# Substitutions in a nanobody against Bacillota thioredoxin

The target is thioredoxin from Bacillota, a small redox protein. The site combines a helix, neighboring strands and loops, and the N-terminus.

Target sequence: MLDDPGLIIIDFWAEWCQPCKMMAPVFAELNGEEDKVKFCKVNVDEQPNLASMFGIDSIPTLAVVQDRHTLTGMVGVHDKADIKAMLEKCKA

Starting nanobody: QVQLQESGGGLVQAGGSLRLSCAASGNTDSIVFMGWYRQAPGKEREFVAGIGFDIIGYADSVKGRFTISRDNAKNTVYLQMNSLKPEDTAVYYCAAFDYDNERLYWGQGTQVTVSS

A model of the two together, with the target as the first chain:
């Protein structure tokens, strides 16, 4: 279990989702820059029950978890600046 | 790299109770979800209950009868199964989702049989 993570961001996606694919390089780039943030991807076709538990009814969706609590989410395609701004707010 | 060990299955009369346990070992730092699935003969494996962070979910068929819980110190999840019905008869599998490998790990399963 995750007992010590600071901040986790979860990308809910699927292969048929072109907007998800547009966001994938941004997610990867942020992963390379944010050494205190853990980046998780959940394929909703492979893990439909996880998606359902998190209340995901559209994709792409980013969910942010800190200290085992779900803090916020972003629905739809967002650019690097938007995602980074959200992460900085969660760190404050 | 993650091993899941189930216990607590068995034979029980309808209306009775059982408590399943699943202990996770190995590289557990990346586990963000643990839960229970079941598979009855001739049916597909179906979700029963799961827990991830502060989120808990149940299949509709078990709501109000089954309770999932977690002991983080032991890396263990439990499934308390009350008011058991013959329809609950299945092999119950523990599952854990690992965000580093983006996959579910599965236990070997434990048989639960509810006789009428």
């Amino acid at each position: 279990m995750l007992d010590d993570p600071g901040l986790i961001i979860i990308d809910f996606w699927a292969e048929w989702c072109q907007p998800c694919k547009m966001m994938a390089p941004v997610f990867a780039e942020l992963n390379g820059e944010e050494d205190k943030v853990k980046f998780c991807k959940v394929n909703v076709d492979e893990q439909p029950n996880l998606a359902s538990m998190f209340g995901i009814d559209s994709i792409p969706t980013l969910a942010v978890v800190q200290d085992r609590h779900t803090l916020t989410g972003m629905v739809g395609v967002h650019d690097k600046a938007d995602i980074k701004a959200m992460l900085e707010k969660c760190k404050a | 790299q993650v091993q899941l060990q189930e216990s607590g299955g068995g034979l029980v009369q309808a209306g009775g109770s059982l408590r399943l346990s699943c202990a996770a070992s190995g590289n557990t730092d990346s586990i963000v979800f643990m839960g229970w699935y079941r598979q009855a003969p001739g049916k597909e494996r179906e979700f029963v209950a799961g827990i991830g962070f502060d989120i808990i979910g149940y299949a509709d068929s078990v709501k109000g009868r089954f309770t999932i819980s977690r002991d983080n110190a032991k890396n263990t999840v439990y499934l308390q199964m009350n008011s058991l019905k013959p329809e609950d008869t299945a092999v119950y599998y523990c599952a854990a989702f690992d965000y580093d490998n983006e996959r579910l790990y599965w236990g070997q399963g434990t048989q639960v049989t509810v006789s009428s």

Numbering runs sequentially along each chain, without an antibody scheme. All structures and binding effects here are computed predictions, and none is measured.

At the start, binder F33, F47 and I55 cover the target helix around M53, while binder Y37 hydrogen-bonds to its N49. CDR2 also reaches the target loop at R68 and H69, and CDR3 lies against the strand around target C40. Each candidate is compared with the working design, the best so far.

## L to Y at position 104

This CDR3 substitution ranks far worse. Leucine rests against target Q47, while the tyrosine candidate has no reliable pose. The ring may fit poorly, but the old contact hardly explains so large a drop.

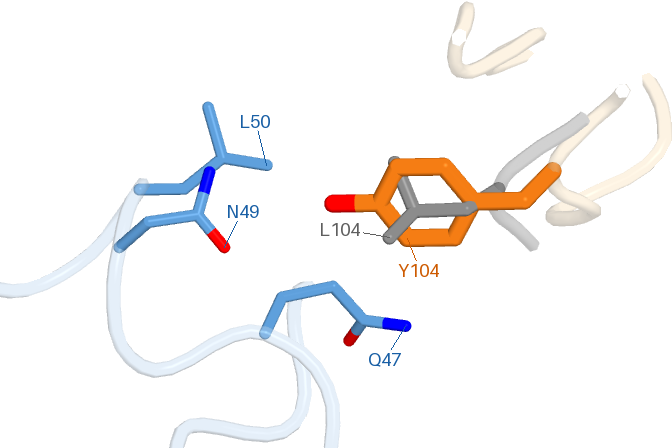
L to Y at position 104 near target Q47, N49 and L50, with the old side chain gray, the new orange and target residues blue. Throughout, dashed lines are the polar contacts of just the one model drawn; the text goes by what most predictions agree on, which may be fewer bonds.

## F to Y at position 33 and F to W at position 53

Predicted binding is greatly reduced, and the placement becomes uncertain. Binder F33 in CDR1 originally covers target L50 and M53, and binder F53 in CDR2 meets target I8, F54, V65 and R68. Either added polarity or added bulk could disturb these largely hydrophobic contacts.

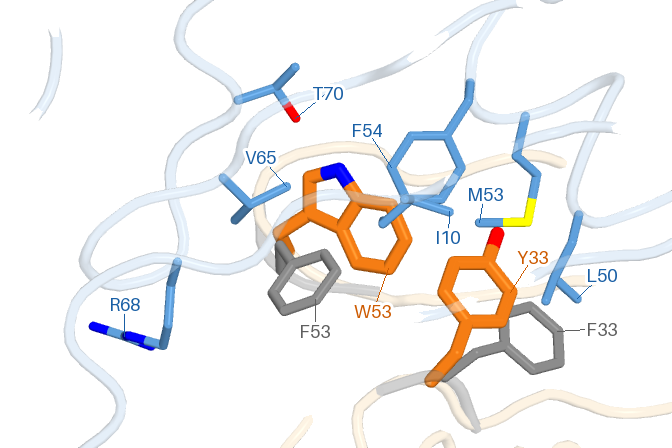
Y33 and W53 overlaid on the earlier pose, near target L50, M53, F54 and V65.

## F to N at position 97

This CDR3 change is computed to be very unfavorable. Phenylalanine lies against target V42, Q47 and L50, whereas asparagine yields no dependable complex. A small polar amide probably cannot replace the ring's nonpolar surface.

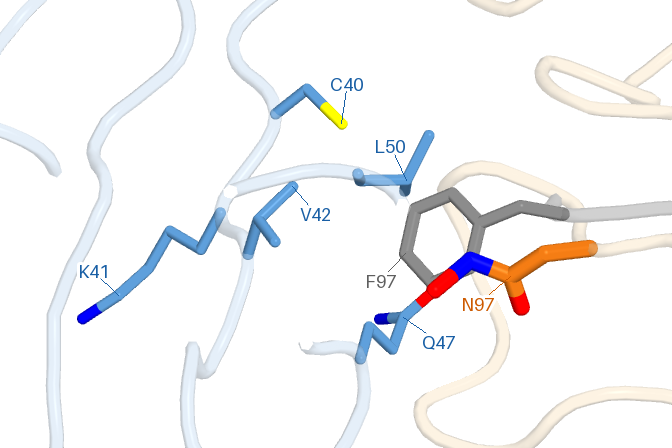
F to N at position 97, beside target V42, Q47 and L50.

## I to G at position 56

The candidate ranks worse. This CDR2 isoleucine only grazes target M53, and glycine makes no lasting contact. The pose shifts, with binder F33 trading target L50 for F54 and binder F53 leaving target I8, so the isoleucine may support the loop's shape.

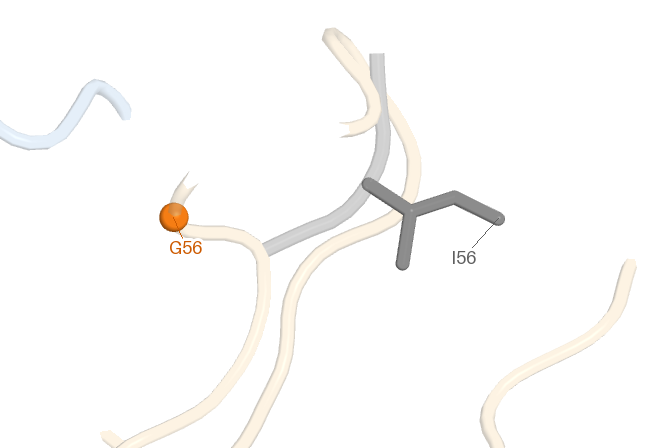
I to G at position 56, with the old binder overlaid on the new pose and no target residue close enough to draw.

## G to F at position 57 and F to T at position 97

Predicted affinity is far lower, with no trustworthy pose. CDR2 gains a ring where glycine just brushes target M53, and CDR3 loses its ring against target V42 and L50. That loss is a plausible cause, though the substitutions are not separated.

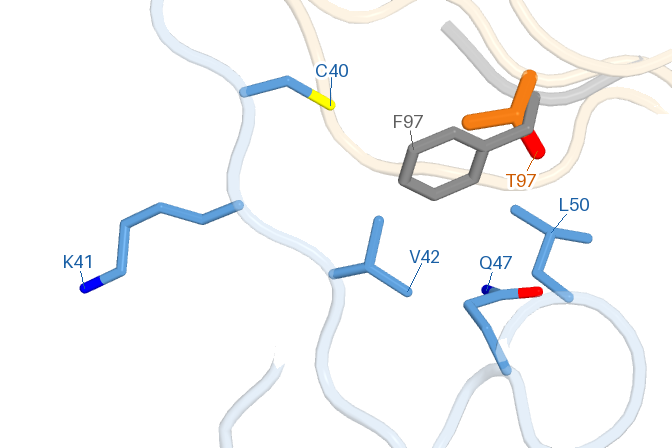
F to T at position 97, overlaid on the earlier pose near target V42, Q47 and L50.

## D to S at position 29 and F to D at position 97

The pair ranks far worse and cannot be placed with confidence. Binder D29 in CDR1 has only glancing contact with target M1 and L2. A charge beside target V42 and L50 seems the likelier problem, but serine may contribute.

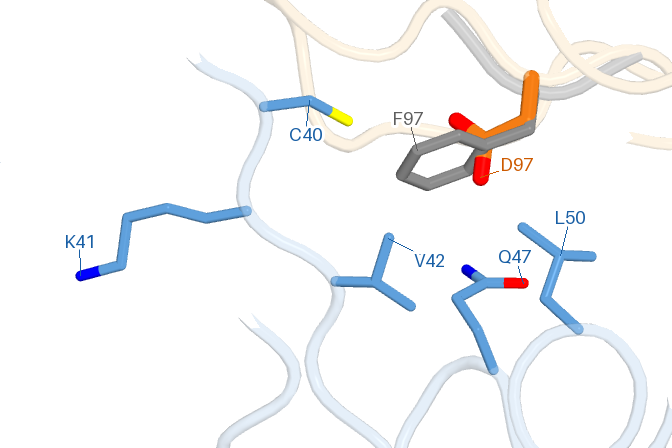
F to D at position 97, overlaid on the earlier pose near target V42, Q47 and L50.

## D to N at position 54

Predicted binding is sharply reduced. This CDR2 aspartate hydrogen-bonds to target H69 and pairs backbone to backbone with target R68, while asparagine gives no reliable pose. Their shapes are similar, suggesting that the charge or hydrogen-bond acceptor pattern matters.

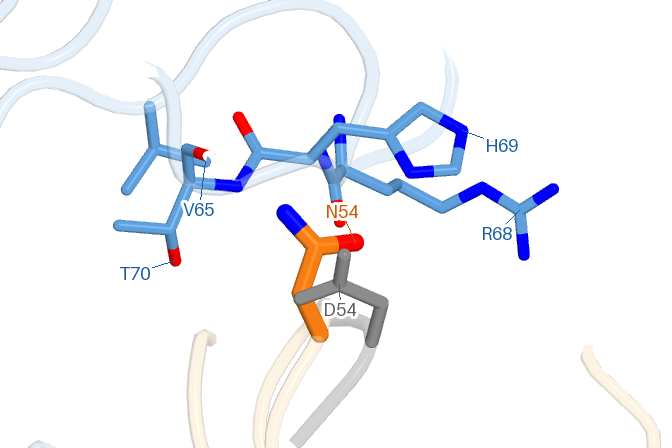
D to N at position 54, overlaid on the earlier pose near target R68, H69 and T70.

## G to A at position 52

Predicted binding is improved, and this becomes the working design. The CDR2 glycine scarcely reaches target M53, but alanine sits against target F54. Its methyl probably fills a small hydrophobic gap.

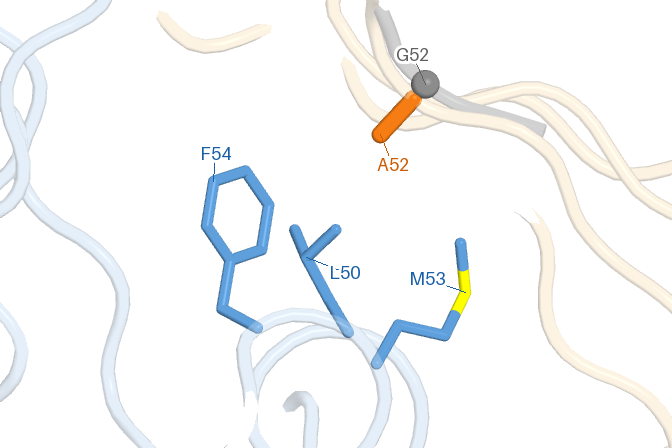
G to A at position 52, near target L50, M53 and F54.

## V to I at position 32 and F to Y at position 53

This pair ranks better, and both are carried forward. Binder I32 in CDR1, like valine, touches the target only lightly. Binder Y53 gives up target F54 but keeps L2, I8, V65 and R68. Hydrogen bonds appear from binder D54 to target H69 and from framework R70 to the target L2 backbone. Neither substitution can be credited alone.

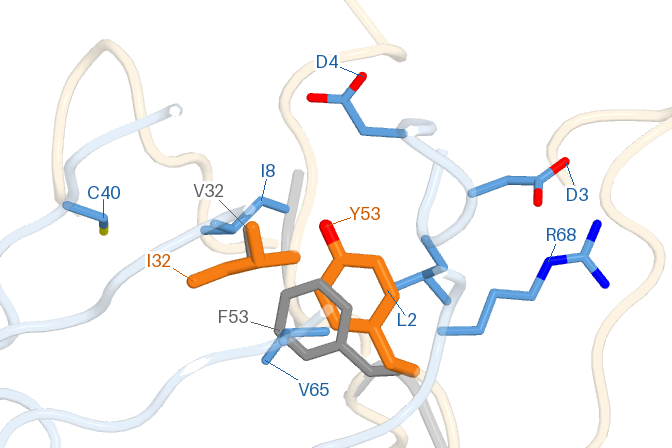
I32 and Y53 in the binder, near target L2, I8, V65 and R68.

## L to R at position 104

Predicted affinity is lower. Arginine replaces packing against target Q47 with hydrogen bonds to Q47 and the E46 backbone. Elsewhere, binder I31, F97 and Y99 lose contacts with target L2, C40 and D4, respectively, which may outweigh the new bonds.

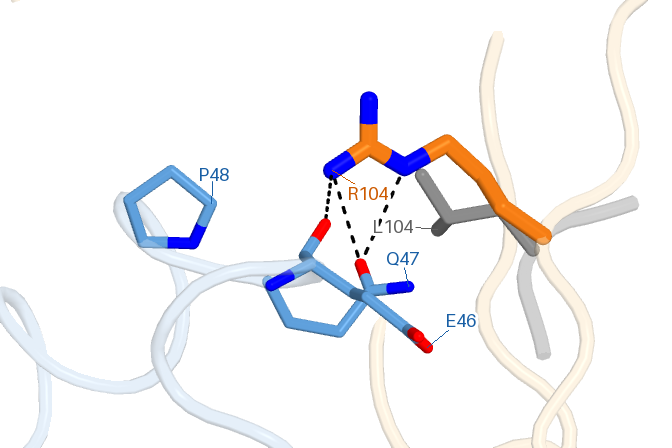
L to R at position 104, beside target E46 and Q47.

## D to S at position 54

Serine is computed to be unfavorable. Aspartate's packing and hydrogen bond with target H69 give way to faint contact with that loop. As with asparagine, the missing carboxylate may be responsible.

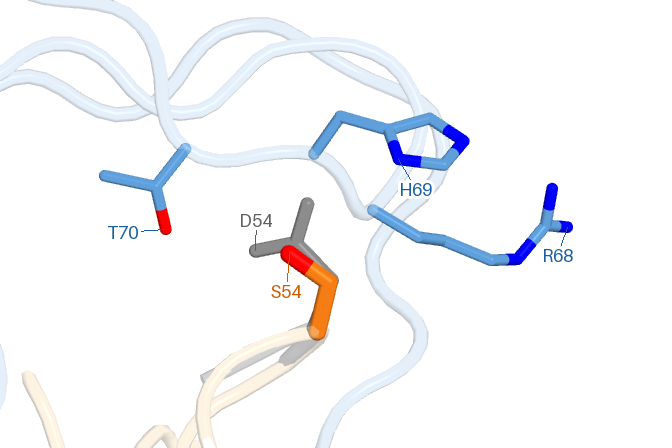
D to S at position 54, near target R68, H69 and T70.

## Y to D at position 53

The candidate ranks far worse. Tyrosine spans target L2, I8, V65 and R68, while aspartate leaves the pose unresolved. A short, charged group probably suits this mostly nonpolar patch poorly, even with target R68 nearby.

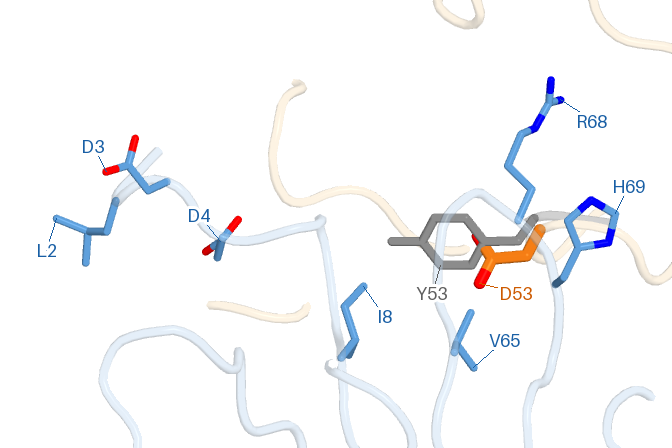
Y to D at position 53, among target L2, I8, V65 and R68.

## Y to R at position 99

Predicted affinity is higher, so this CDR3 arginine joins the working design. A hydrogen bond to target D4 becomes a salt bridge, and packing against target K38 and C40 remains, though I8 is lost. Binder Y53 also gains a hydrogen bond to target D4. These gains apparently outweigh the like charge of target K38.

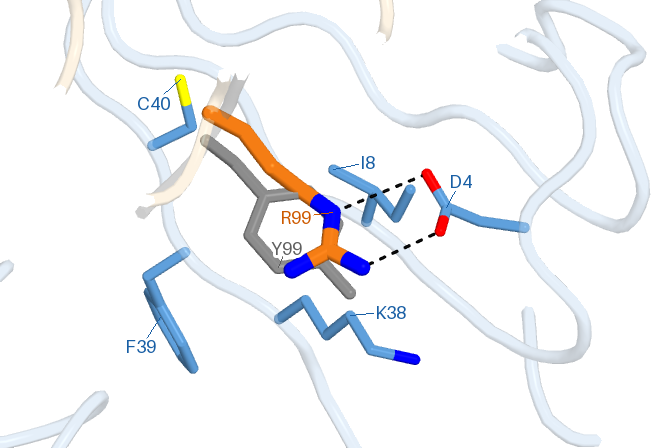
Y to R at position 99, near target D4, K38 and C40.

## Y to F at position 53

Predicted binding is essentially unchanged, and tyrosine stays. Phenylalanine loses target L2 and D4, including the hydrogen bond, but regains F54. The ring appears to matter more than the hydroxyl.

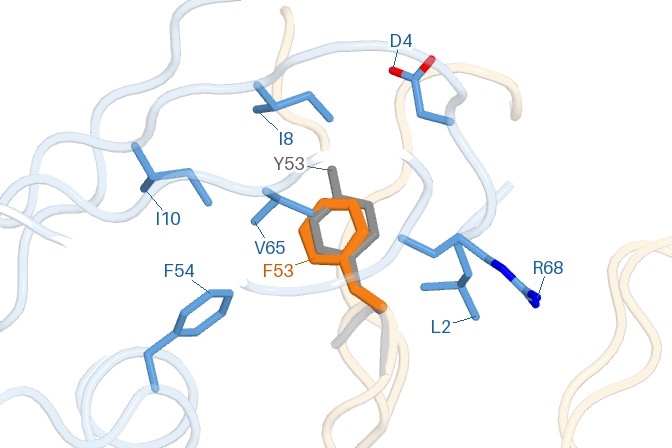
Y to F at position 53, among target D4, I8, F54 and V65.

## T to I at position 28 and L to R at position 104

The pair ranks about level and is not kept. In CDR1, isoleucine packs against target M1, which threonine only skims. Arginine again bonds to the target E46 backbone, while binder Y53 trades target L2 and I8 for F54. Gains and losses may cancel.

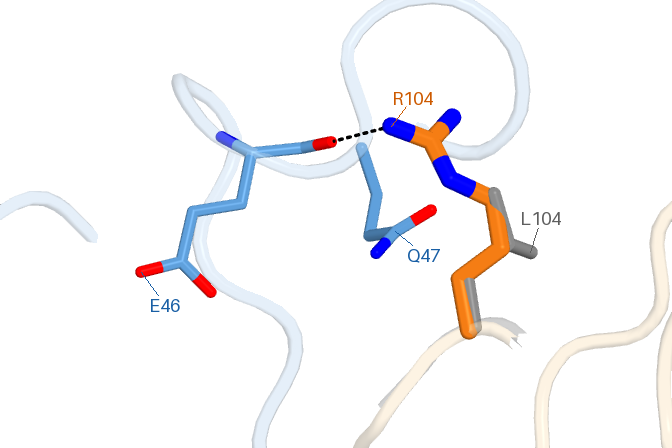
L to R at position 104, near target E46 and Q47.

## T to I at position 28

Alone, this leaves predicted affinity about the same, so threonine remains. Both side chains merely brush target M1. With no independent gain from isoleucine, the earlier cost of binder R104 may depend on the surrounding sequence.

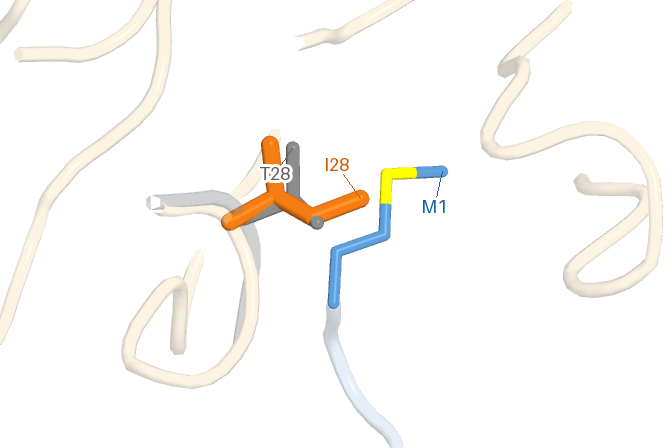
T to I at position 28, beside target M1.

## Y to W at position 53 and L to T at position 104

Together these are computed to be strongly unfavorable. Tryptophan reaches target I10 and F54 but loses L2 and D4, while threonine adds a hydrogen bond to target Q47. Binder I51, A52 and I55 each lose packing, suggesting that the larger ring displaces CDR2, although its effect is not isolated.

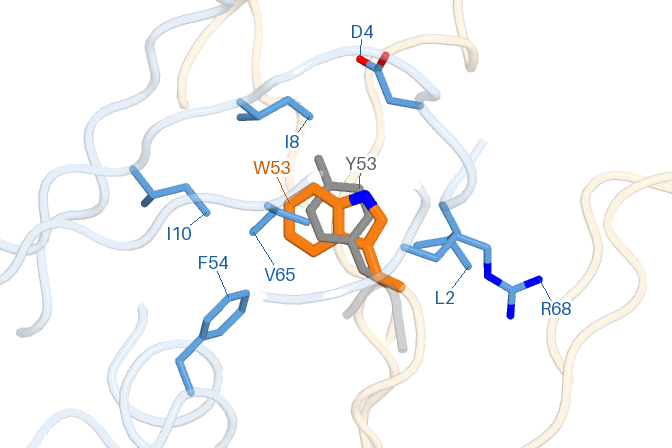
Y to W at position 53, near target I8, I10, F54 and V65.

## F to V at position 33 and L to M at position 104

Predicted binding is much reduced, and no dependable pose emerges. Valine may be too short to cover target L50 and M53 as phenylalanine does. Binder L104 is only in light contact with target Q47, but methionine could share the blame.

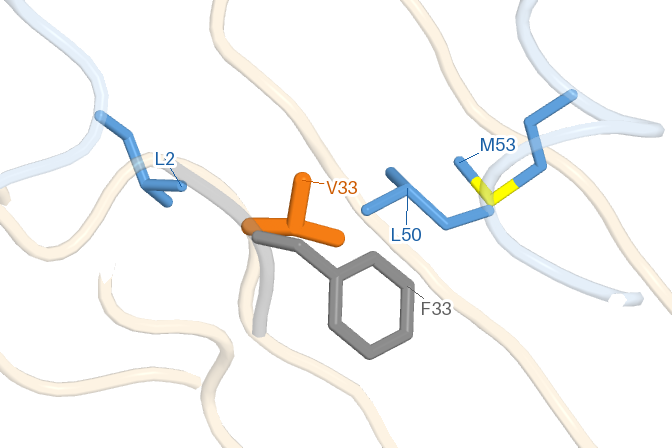
F to V at position 33, overlaid on the earlier pose near target L50 and M53.

## D to L at position 98 and N to D at position 101

This CDR3 pair ranks better, and both are kept. Neither position contacts the target consistently, before or after. Binder I31 gains packing against target L2 and binder Y53 loses it against target D4, but the contacts do not explain the improvement.

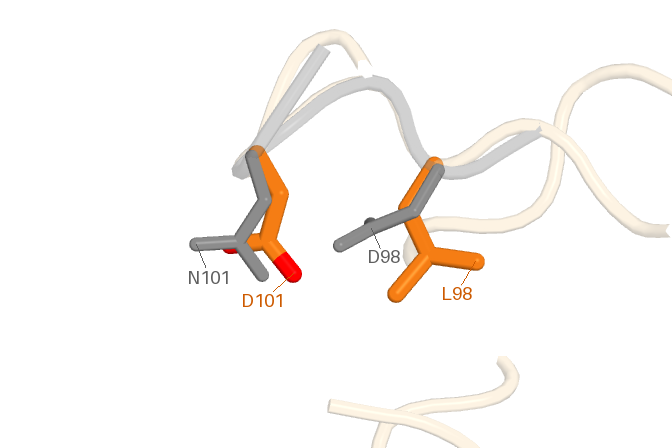
L98 and D101 in the binder, with no target residue close enough to draw.

## The final design

That last candidate is the best overall, ranking far better than the start with a confidently predicted interface. It carries I32, A52, Y53, L98, R99 and D101.

Final nanobody: QVQLQESGGGLVQAGGSLRLSCAASGNTDSIIFMGWYRQAPGKEREFVAGIAYDIIGYADSVKGRFTISRDNAKNTVYLQMNSLKPEDTAVYYCAAFLRDDERLYWGQGTQVTVSS

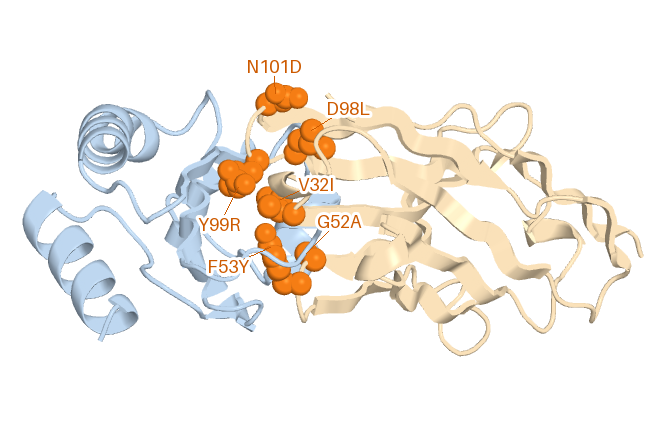
The final complex, with the target pale blue, the binder pale orange and substituted side chains as orange spheres.

## What this target wants

The predictions favor a hydrophobic center: binder F97 against target V42 and L50, binder F33 over target L50 and M53, and a small alanine at binder position 52 against target F54. Binder position 53 suits tyrosine or phenylalanine beside target V65 and R68. Around this center, they favor binder D54 at target H69 and T70, and binder R99 paired with target D4. In the final model, CDR1 also forms backbone hydrogen bonds with target M1 and L2.

In the binder, the predictions disfavor small polar residues at 97, aspartate at 53, asparagine or serine at 54, and glycine at 56. No replacement for L104 improves the ranking, even with added hydrogen bonds. Tryptophan at 53 and changes at 33 look risky, though they appear only alongside other substitutions.